Nanobody swaps against an ECF sigma factor

The surface covered by the binder is a mostly helical patch in the C-terminal part of the target, together with the tail of the chain, and it mixes hydrophobic, aromatic and charged side chains. The target is an RNA polymerase sigma-70 factor of the ECF subfamily from Bacillaceae, and the binder is a 126-residue nanobody.

Target sequence: MNERQGGNIPSNKANLIEWLLNEYGTEIKRLAFLYVKDQSLTEDILQEVFISCYKNIDSFRDESSYKTWLIRITINKCKDSLKRWSFRNLVYRGEIDLVYDLNSPEKQTVSEAEGQLLMKEVLDLPLKFREVIILFYYQDMTIDEISKLLEINQNTVKSRLHRARTKLKGGLVRRGFNG

Starting nanobody: EVQLVESGGGLVQPGGSLRLSCAASGFFFLLYYMSWVRQAPGKGLEWIGRIDFTETTAYNPSLKSLVTISRDNSKNTLYLQMNSLRAEDTATYYCARADDDYSSGGPGGIAGLAYWGQGTTVTVSS

This is the structural model for those sequences.
């Protein structure tokens, strides 16, 4: 009996896109919200991501996973969205229930309350520091993968992670946490 | 309140392996550099190594081939894997948290370790 290979990936386009949505949709929605901090923009971005998947799935190369490919599309759509909205200064934070969904188990702290506080501090970071924290801690990407994805050198990724850590510690102290 | 609790110590035969754990609470573990230090009976403190918030490690050169430090940020736990243990590795093993970015390692780095666990004792004997 052959060992199971990875997941059951459908061979036709419509079933493949449905599978990707079911498999990664919640994670992609979570990632988009961490970038744009707005529930309505997040839903628009999710739609744009999967439209882009429909258009481009036939040219997908096996050089990366579907997950990595979706993350790249999502980040590009988020950055495009932020360019459009930063001119208007209309970006709003999302609702508490979407923030609750962001407390996924992979990177949660020991307590849910501490995890929510850390997440609030992450959302308060400037984008360039926020995105490296998201990719490194919440998406489990290596510094090399982040460097390639964001098109910045590895030393810049490391410097931004260090700066993000310092800002997060400062923010937690301002909220009354000294540990 | 910052708390560090080591576990996994005990009696092990020469040539054996052991993994120590350090459970951390009272602080945002993922944001901190963490270190392992040991003290053999009647001896001074010996820095083993550290792991930073990006999971990059640095080790005491004399122990580098014997130890591996790792962390699981989802469980707030620091680990020390020790292999090919010898009688001279008998010691009390401590985990410690560095409070500033400059206290990250090397033999002089022990002075910068502000919070320490109570230690777990490893005895290597036949």
């Amino acid at each position: 009996m052959n060992e199971r290979q990875g997941g059951n990936i459908p061979s036709n386009k419509a079933n493949l896109i449905e599978w990707l949505l079911n498999e990664y949709g919640t994670e992609i929605k979570r990632l988009a919200f961490l970038y744009v901090k707005d529930q309505s923009l997040t839903e628009d971005i999710l739609q744009e991501v999967f439209i882009s998947c429909y258009k481009n799935i036939d040219s997908f190369r096996d050089e990366s996973s579907y997950k990595t490919w979706l993350i790249r599309i999502t980040i590009n759509k988020c950055k495009d969205s932020l360019k459009r909205w930063s001119f208007r200064n209309l970006v709003y934070r999302g609702e508490i229930d979407l923030v609750y969904d962001l407390n996924s188990p992979e990177k949660q702290t020991v307590s849910e309350a501490e995890g929510q506080l850390l997440m609030k501090e992450v959302l308060d970071l400037p984008l360039k520091f926020r995105e490296v924290i998201i990719l490194f801690y919440y998406q489990d990407m290596t510094i090399d993968e982040i460097s390639k994805l964001l098109e910045i050198n590895q030393n810049t990724v490391k410097s931004r992670l260090h700066r993000a850590r310092t800002k997060l510690k400062g923010g937690l102290v301002r909220r009354g946490f000294n540990g | 309140e910052v708390q560090l609790v080591e576990s996994g110590g005990g009696l092990v035969q020469p040539g054996g392996s052991l993994r120590l754990s350090c459970a951390a609470s009272g602080f945002f573990f993922l944001l901190y550099y963490m270190s392992w230090v040991r003290q053999a009976p009647g001896k001074g403190l010996e820095w083993i190594g550290r792991i930073d918030f990006t999971e990059t490690t640095a080790y005491n050169p004399s122990l580098k081939s014997l130890v591996t430090i790792s962390r699981d940020n989802s469980k707030n736990t620091l680990y020390l894997q020790m292999n090919s243990l010898r009688a001279e590795d008998t010691a009390t093993y401590y985990c410690a948290r560095a409070d500033d970015d400059y206290s990250s390692g090397g033999p002089g780095g022990i002075a910068g370790l502000a919070y320490w666990g109570q230690g777990t004792t490893v005895t290597v004997s036949s």

Every structure and outcome here is computed, and none has been confirmed by experiment. Numbering runs sequentially along each chain and follows no antibody scheme. Each variant makes its swaps in the incumbent, the best nanobody so far. At the outset that is the starting design, which has no reliable placement on the target.

T54S+D101E removes a methyl group in CDR2 and lengthens an acidic side chain in CDR3. Neither old residue has contacts that can be trusted. The pair probably impairs predicted binding. The variant's placement is also uncertain, and the effects of the two swaps cannot be separated.

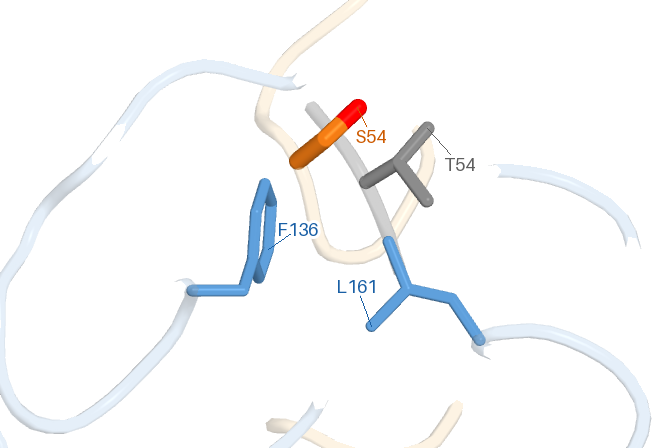
T54S near target Phe136 and Leu161, with the old side chain gray, the new one orange and target residues blue. Each close-up shows one of several predicted models, with close polar atoms joined by dashes; the description keeps to bonds found in a majority of the models.

L31Q+R97Y puts an amide in place of a CDR1 leucine and an aromatic ring in place of a positive charge at the base of CDR3. Neither position has an established partner. The combination appears detrimental to modelled binding. No dependable pose emerges, so contacts offer no explanation.

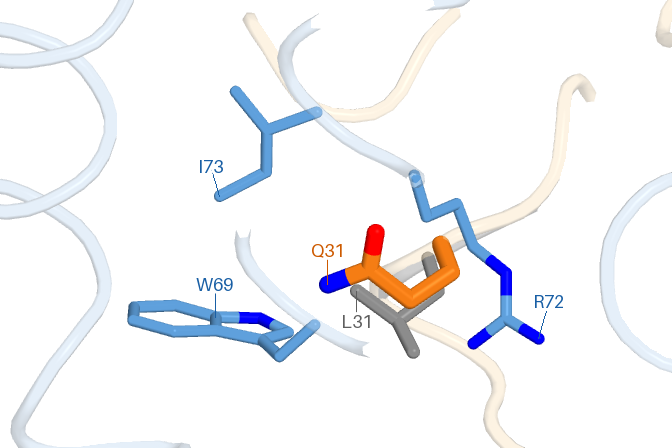
L31Q near target Trp69, Arg72 and Ile73, with the old binder laid onto the new pose.

Y32N trades a CDR1 ring, whose contacts are undefined, for a small amide. On the target, the prediction for Y32N is a probable impairment. The nanobody remains unsettled. Losing aromatic surface may matter, but no reliable structure supports that reading here.

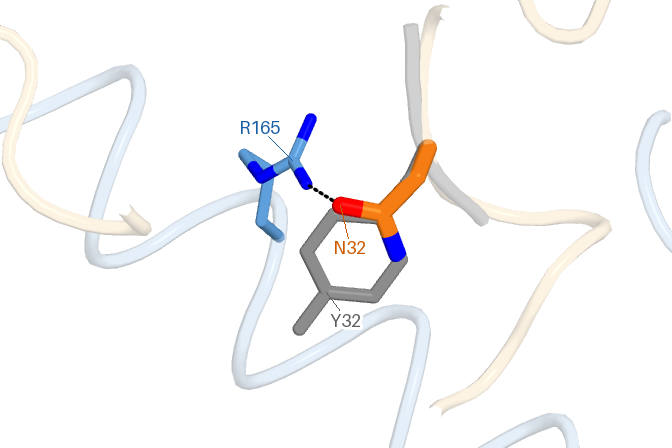
Y32N near target Arg165, with the old binder superimposed on the new pose.

F27S replaces another CDR1 ring, also without known partners, with a short hydroxyl side chain. Set against the incumbent, the variant is predicted to be a weaker binder. Its position is too uncertain to show whether the ring serves the interface or the loop itself.

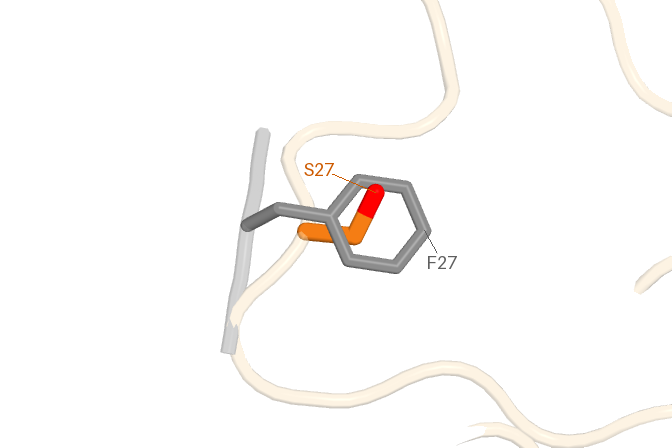
F27S with the old binder laid onto the new pose and no target residue near enough to draw.

L31I keeps the size and hydrophobicity of binder Leu31, whose contacts are unresolved, and moves its branch next to the backbone. The swap probably impairs computed binding. Again there is no credible pose to explain why, although both a polar replacement (in a pair) and a close isomer have now fallen short of leucine.

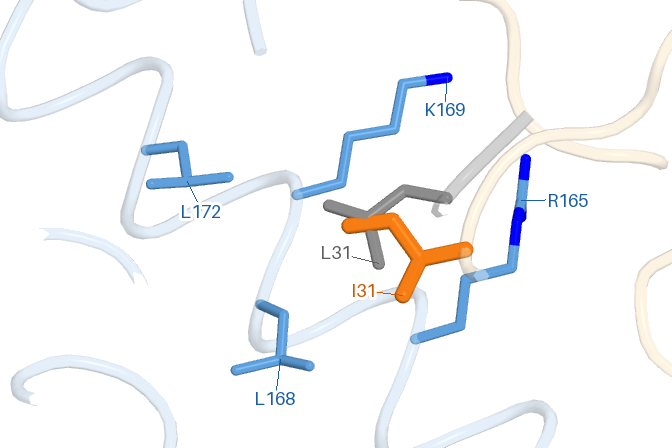
L31I among target Arg165, Leu168, Lys169 and Leu172.

Y33R exchanges a CDR1 tyrosine with no assignable contacts for a long, positively charged side chain. It appears detrimental to predicted binding. The variant finds no definite site, which leaves the cause open.

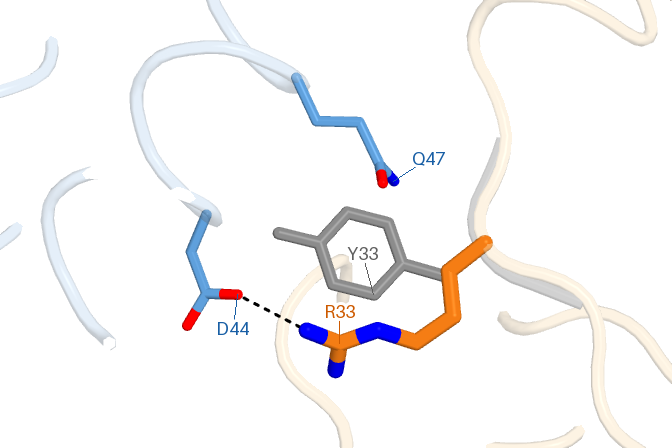
Y33R near target Asp44 and Gln47, with the old binder overlaid on the new pose.

F53D puts a carboxylate in CDR2 in place of a phenyl ring whose partners are undetermined. On the target, this computes as a probable impairment. Placement stays unreliable, so the loss of hydrophobic surface is only a candidate explanation. The starting design is still the incumbent.

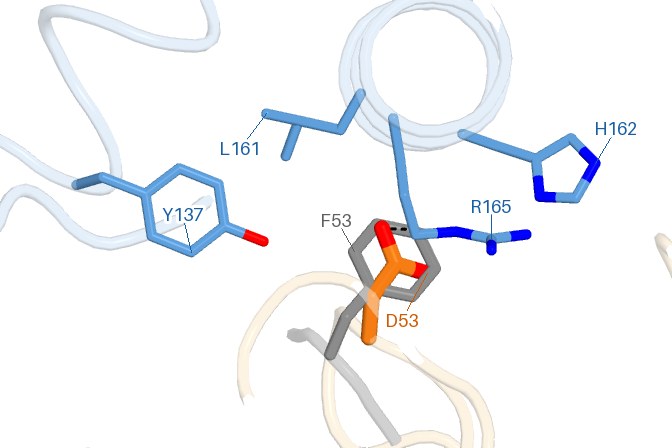
F53D beside target Tyr137, Leu161, His162 and Arg165.

T54D puts a carboxylate one position along, where binder Thr54 likewise has no defined contacts. Set against the incumbent, the variant is predicted to be a far stronger binder. The nanobody now takes a credible pose, with its Asp54 resting against target Ile143 and forming a salt bridge to target Lys158. That charge pair plausibly helps locate the binder in a way neutral threonine or serine cannot. T54D is carried forward.

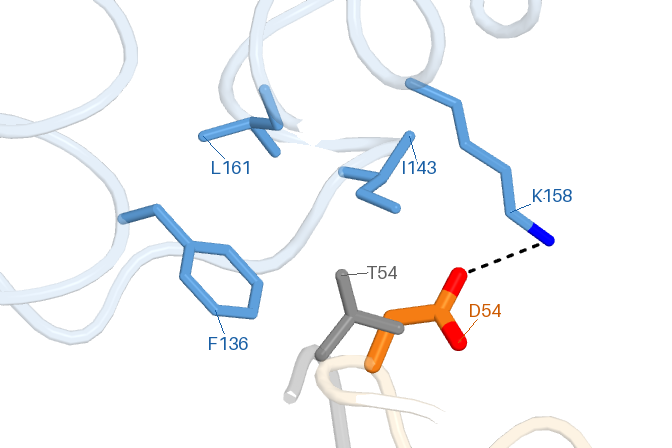
T54D with target Phe136, Ile143, Lys158 and Leu161.

T56W+Y102L enlarges a CDR2 residue that only grazes target Lys158, and replaces a CDR3 tyrosine that lies against target His162 and hydrogen bonds to it. The pair probably impairs predicted binding severely. The defined pose is gone. Tryptophan may crowd the edge of the site, or leucine may sit poorly by the histidine, but neither swap is tested alone.

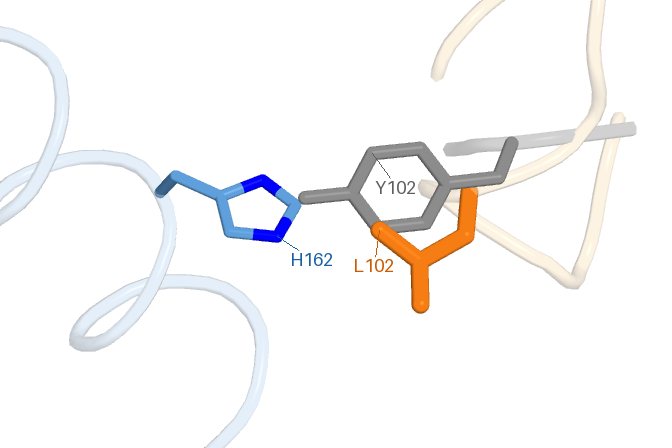
Y102L beside target His162.

D101E, now alone, adds a methylene to binder Asp101. The aspartate touches and hydrogen bonds to target His162 and forms salt bridges with target Arg165 and Lys169. The swap appears highly detrimental to modelled binding, and the nanobody can no longer be placed with confidence. Since the charge is unchanged, the likely issue is reach: the shorter side chain seems to hold its carboxylate where these partners converge.

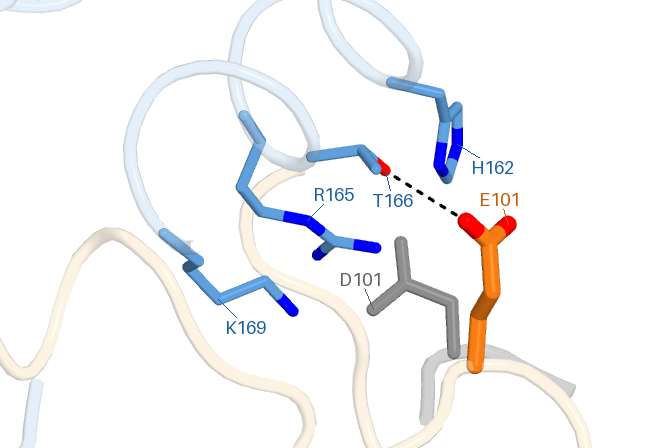
D101E with target His162, Arg165, Thr166 and Lys169.

L30M gives CDR1 a longer, unbranched hydrophobe where the leucine leans on target Tyr137 and makes a backbone hydrogen bond to it. On the target, the prediction is a probable improvement. Binder Met30 keeps the same interactions, so the contacts do not explain the gain, though a flexible thioether may fit the ring more comfortably. L30M joins T54D in the incumbent.

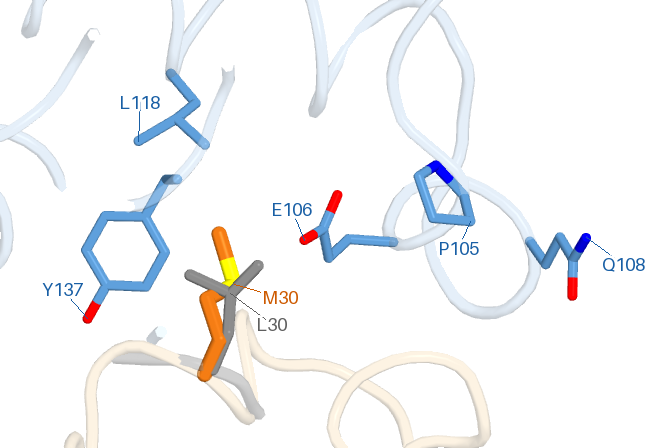
L30M with target Pro105, Glu106, Gln108, Leu118 and Tyr137.

Y32K introduces a positive charge where the binder's tyrosine lies against target Lys169 and Gly179. Set against the incumbent, this variant is expected to be a much weaker binder. No trustworthy pose remains. Repulsion from target Lys169 could contribute, but neutral asparagine also fares poorly here in the starting design, so loss of the ring is the likelier common cause.

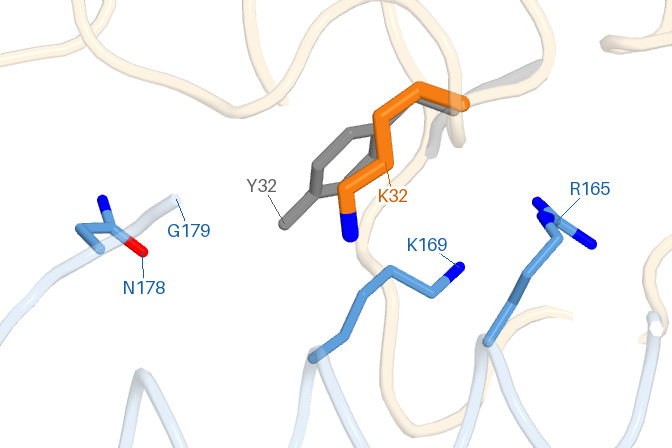
Y32K near target Arg165, Lys169, Asn178 and Gly179, with the variant laid onto the earlier design's pose.

D54N keeps the shape of binder Asp54 and removes its charge. The aspartate contacts target Ile143 and pairs with target Lys158. The swap probably impairs computed binding. The asparagine sits against target Phe136 and Ile143 but makes no salt bridge, which suggests that the negative charge contributes something beyond shape.

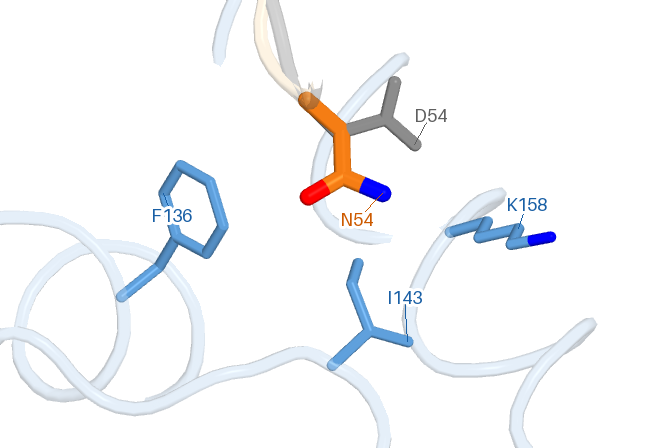
D54N with target Phe136, Ile143 and Lys158.

F27Y adds a hydroxyl to a CDR1 ring that rests on target Gly179. It appears detrimental to predicted binding. The tyrosine keeps that contact, but in CDR3, Asp101 loses its salt bridge to target Arg165 and Tyr102 loses its hydrogen bond to target His162. Accommodating the hydroxyl may shift the nanobody enough to disturb another loop.

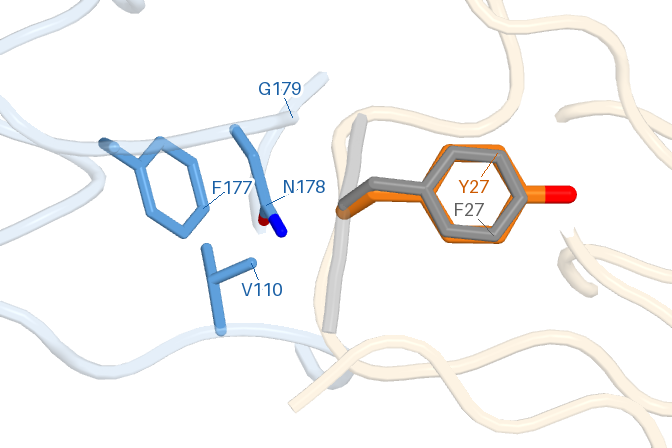
F27Y with target Val110, Phe177, Asn178 and Gly179.

Y33N+F53Y shrinks one aromatic residue and adds a hydroxyl to another. Binder Tyr33 contacts target His162 and Arg165, hydrogen bonding to the histidine, while binder Phe53 lies against target Phe136, Leu161, His162 and Arg165. On the target, the pair computes as a probable improvement. The new asparagine only brushes target Arg165, and the new tyrosine retains target Phe136, Leu161 and Arg165. Links to the target's tail also disappear: the backbone hydrogen bond from binder Phe28 to Gly179, the packing of binder Tyr32 on that glycine, and the hydrogen bond from binder Arg97 to the Asn178 backbone. These losses do not account for a gain. Relief of crowding near target His162 is conceivable, but neither swap can take the credit alone. Both are carried forward.

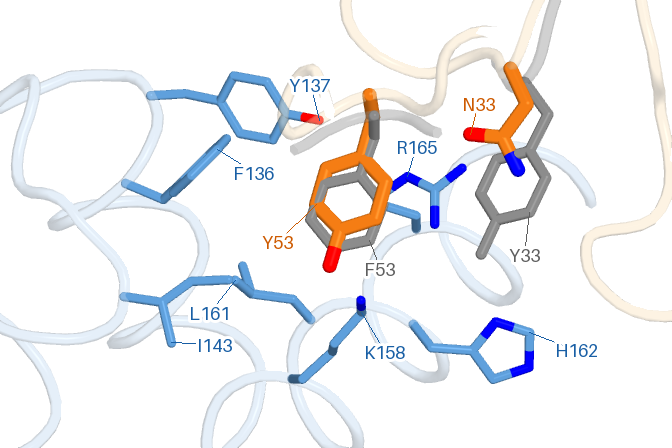
Y33N+F53Y with target Phe136, Tyr137, Ile143, Lys158, Leu161, His162 and Arg165.

F28V shortens a CDR1 side chain that nestles among target Val110, Glu114, Leu118, Leu172 and Phe177. Set against the incumbent, the variant is modelled as a far weaker binder. Its placement becomes uncertain. Valine is still hydrophobic, but it presumably lacks the reach and breadth to fill this largely nonpolar pocket.

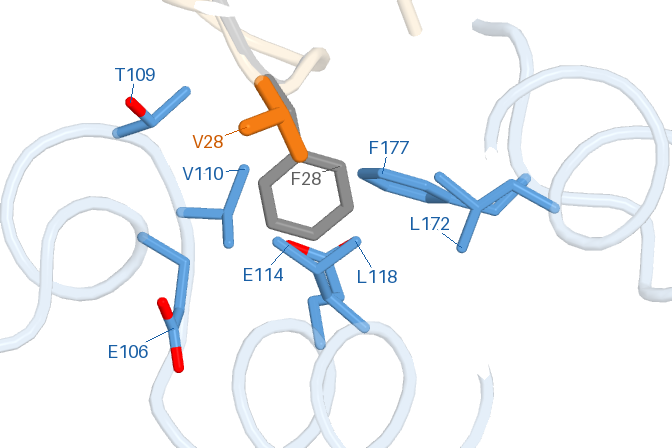
F28V near target Val110, Glu114, Leu118, Leu172 and Phe177, with the variant overlaid on the earlier design's pose.

Y102G+Y115E removes two CDR3 rings. Binder Tyr102 rests on target His162, and binder Tyr115 hydrogen bonds to target Asn178. The pair probably makes little difference to predicted binding. Neither new residue holds a lasting contact, while binder Tyr32 regains its packing on target Gly179. The two tyrosines may be peripheral, or the regained contact may offset their loss. Tolerance of glycine also suggests that losing the ring at binder position 102 is not enough to explain T56W+Y102L. The incumbent stays.

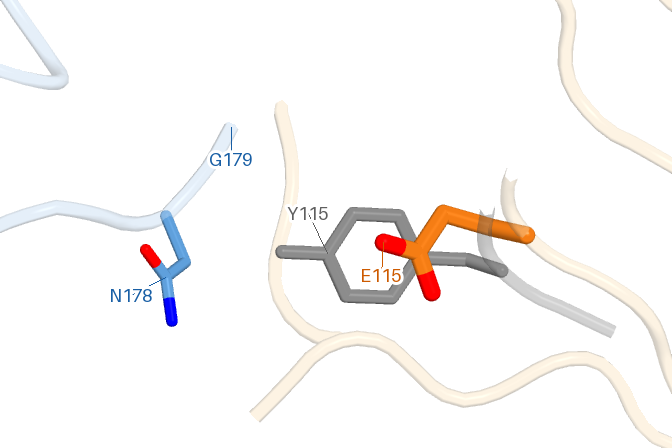
Y115E near target Asn178 and Gly179.

M30W+N33H places rings at two CDR1 positions. Binder Met30 has packing and a backbone hydrogen bond with target Tyr137, and binder Asn33 scarcely reaches target Arg165. The pair appears strongly detrimental to modelled binding. The tryptophan keeps both interactions and adds target Pro105 and Leu118, while the histidine remains marginal. Binder Gly26 gains a backbone hydrogen bond with target Thr109, binder Leu31 moves its packing from target Tyr137 to Arg165, and binder Asp54 loses touch with target Phe136. The added bulk may push the loops into a poorer fit despite the new contacts, and either swap could be responsible.

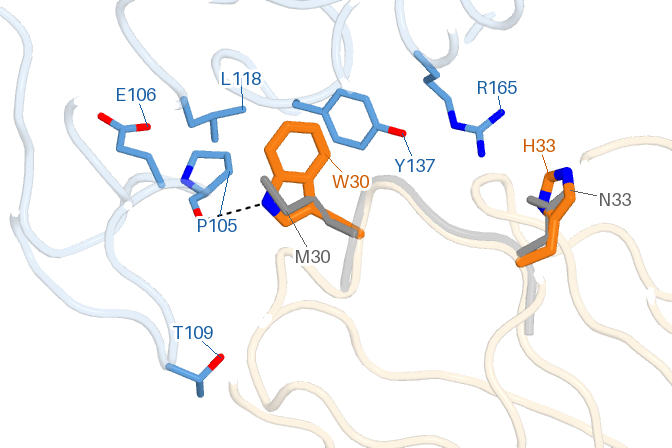
M30W+N33H with target Pro105, Glu106, Thr109, Leu118, Tyr137 and Arg165.

The best design overall carries L30M+Y33N+F53Y+T54D. It is predicted to bind far better than the starting nanobody, and its modelled interface is moderately confident.

Final nanobody: EVQLVESGGGLVQPGGSLRLSCAASGFFFMLYNMSWVRQAPGKGLEWIGRIDYDETTAYNPSLKSLVTISRDNSKNTLYLQMNSLRAEDTATYYCARADDDYSSGGPGGIAGLAYWGQGTTVTVSS

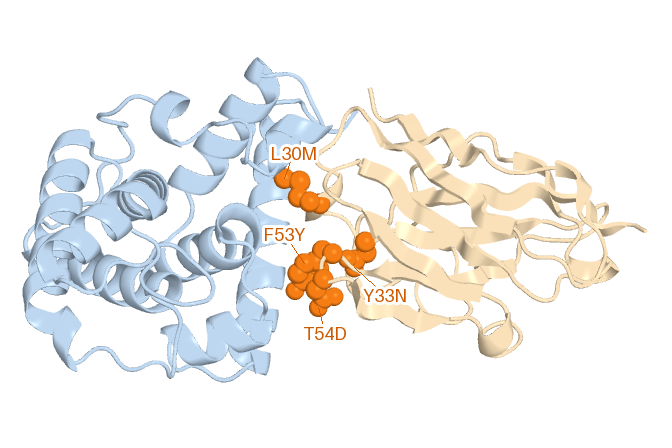
The whole final complex, with the target pale blue, the binder pale orange and the side chains that differ from the start as orange spheres.

Against this target, the predictions favor a hydrophobic CDR1 combined with short acidic side chains in CDR2 and CDR3. Binder position 28 calls for a large ring, phenylalanine here, in the pocket around target Leu118, Leu172 and Phe177. Methionine at binder position 30 and leucine at 31 cover target Tyr137, with the leucine also touching target Leu168 and making a backbone hydrogen bond to target Arg165. Tyrosine is favored at binder position 32, against target Lys169. An aromatic residue at binder position 53 spans target Phe136, Leu161 and Arg165, and does best as tyrosine accompanied by asparagine at binder position 33.

Aspartate is the favored residue at both acidic positions. At binder position 101 it engages target His162, Arg165 and Lys169. At binder position 54 it brings the largest predicted gain, initially with a salt bridge to target Lys158, although the final model shows only packing against target Phe136 and Ile143. Binder Tyr102 and Tyr115 look more negotiable.

The predictions argue against shrinking the binder's rings at 28 and 32, lengthening its acid at 101, neutralizing its acid at 54, charging position 53, or replacing its Phe27 with serine or tyrosine. Tryptophan at binder position 30 or 56 is suspect, though each is tried only in a pair. Added contacts alone are a poor guide on this surface, where the size and placement of a side chain appear to count for more.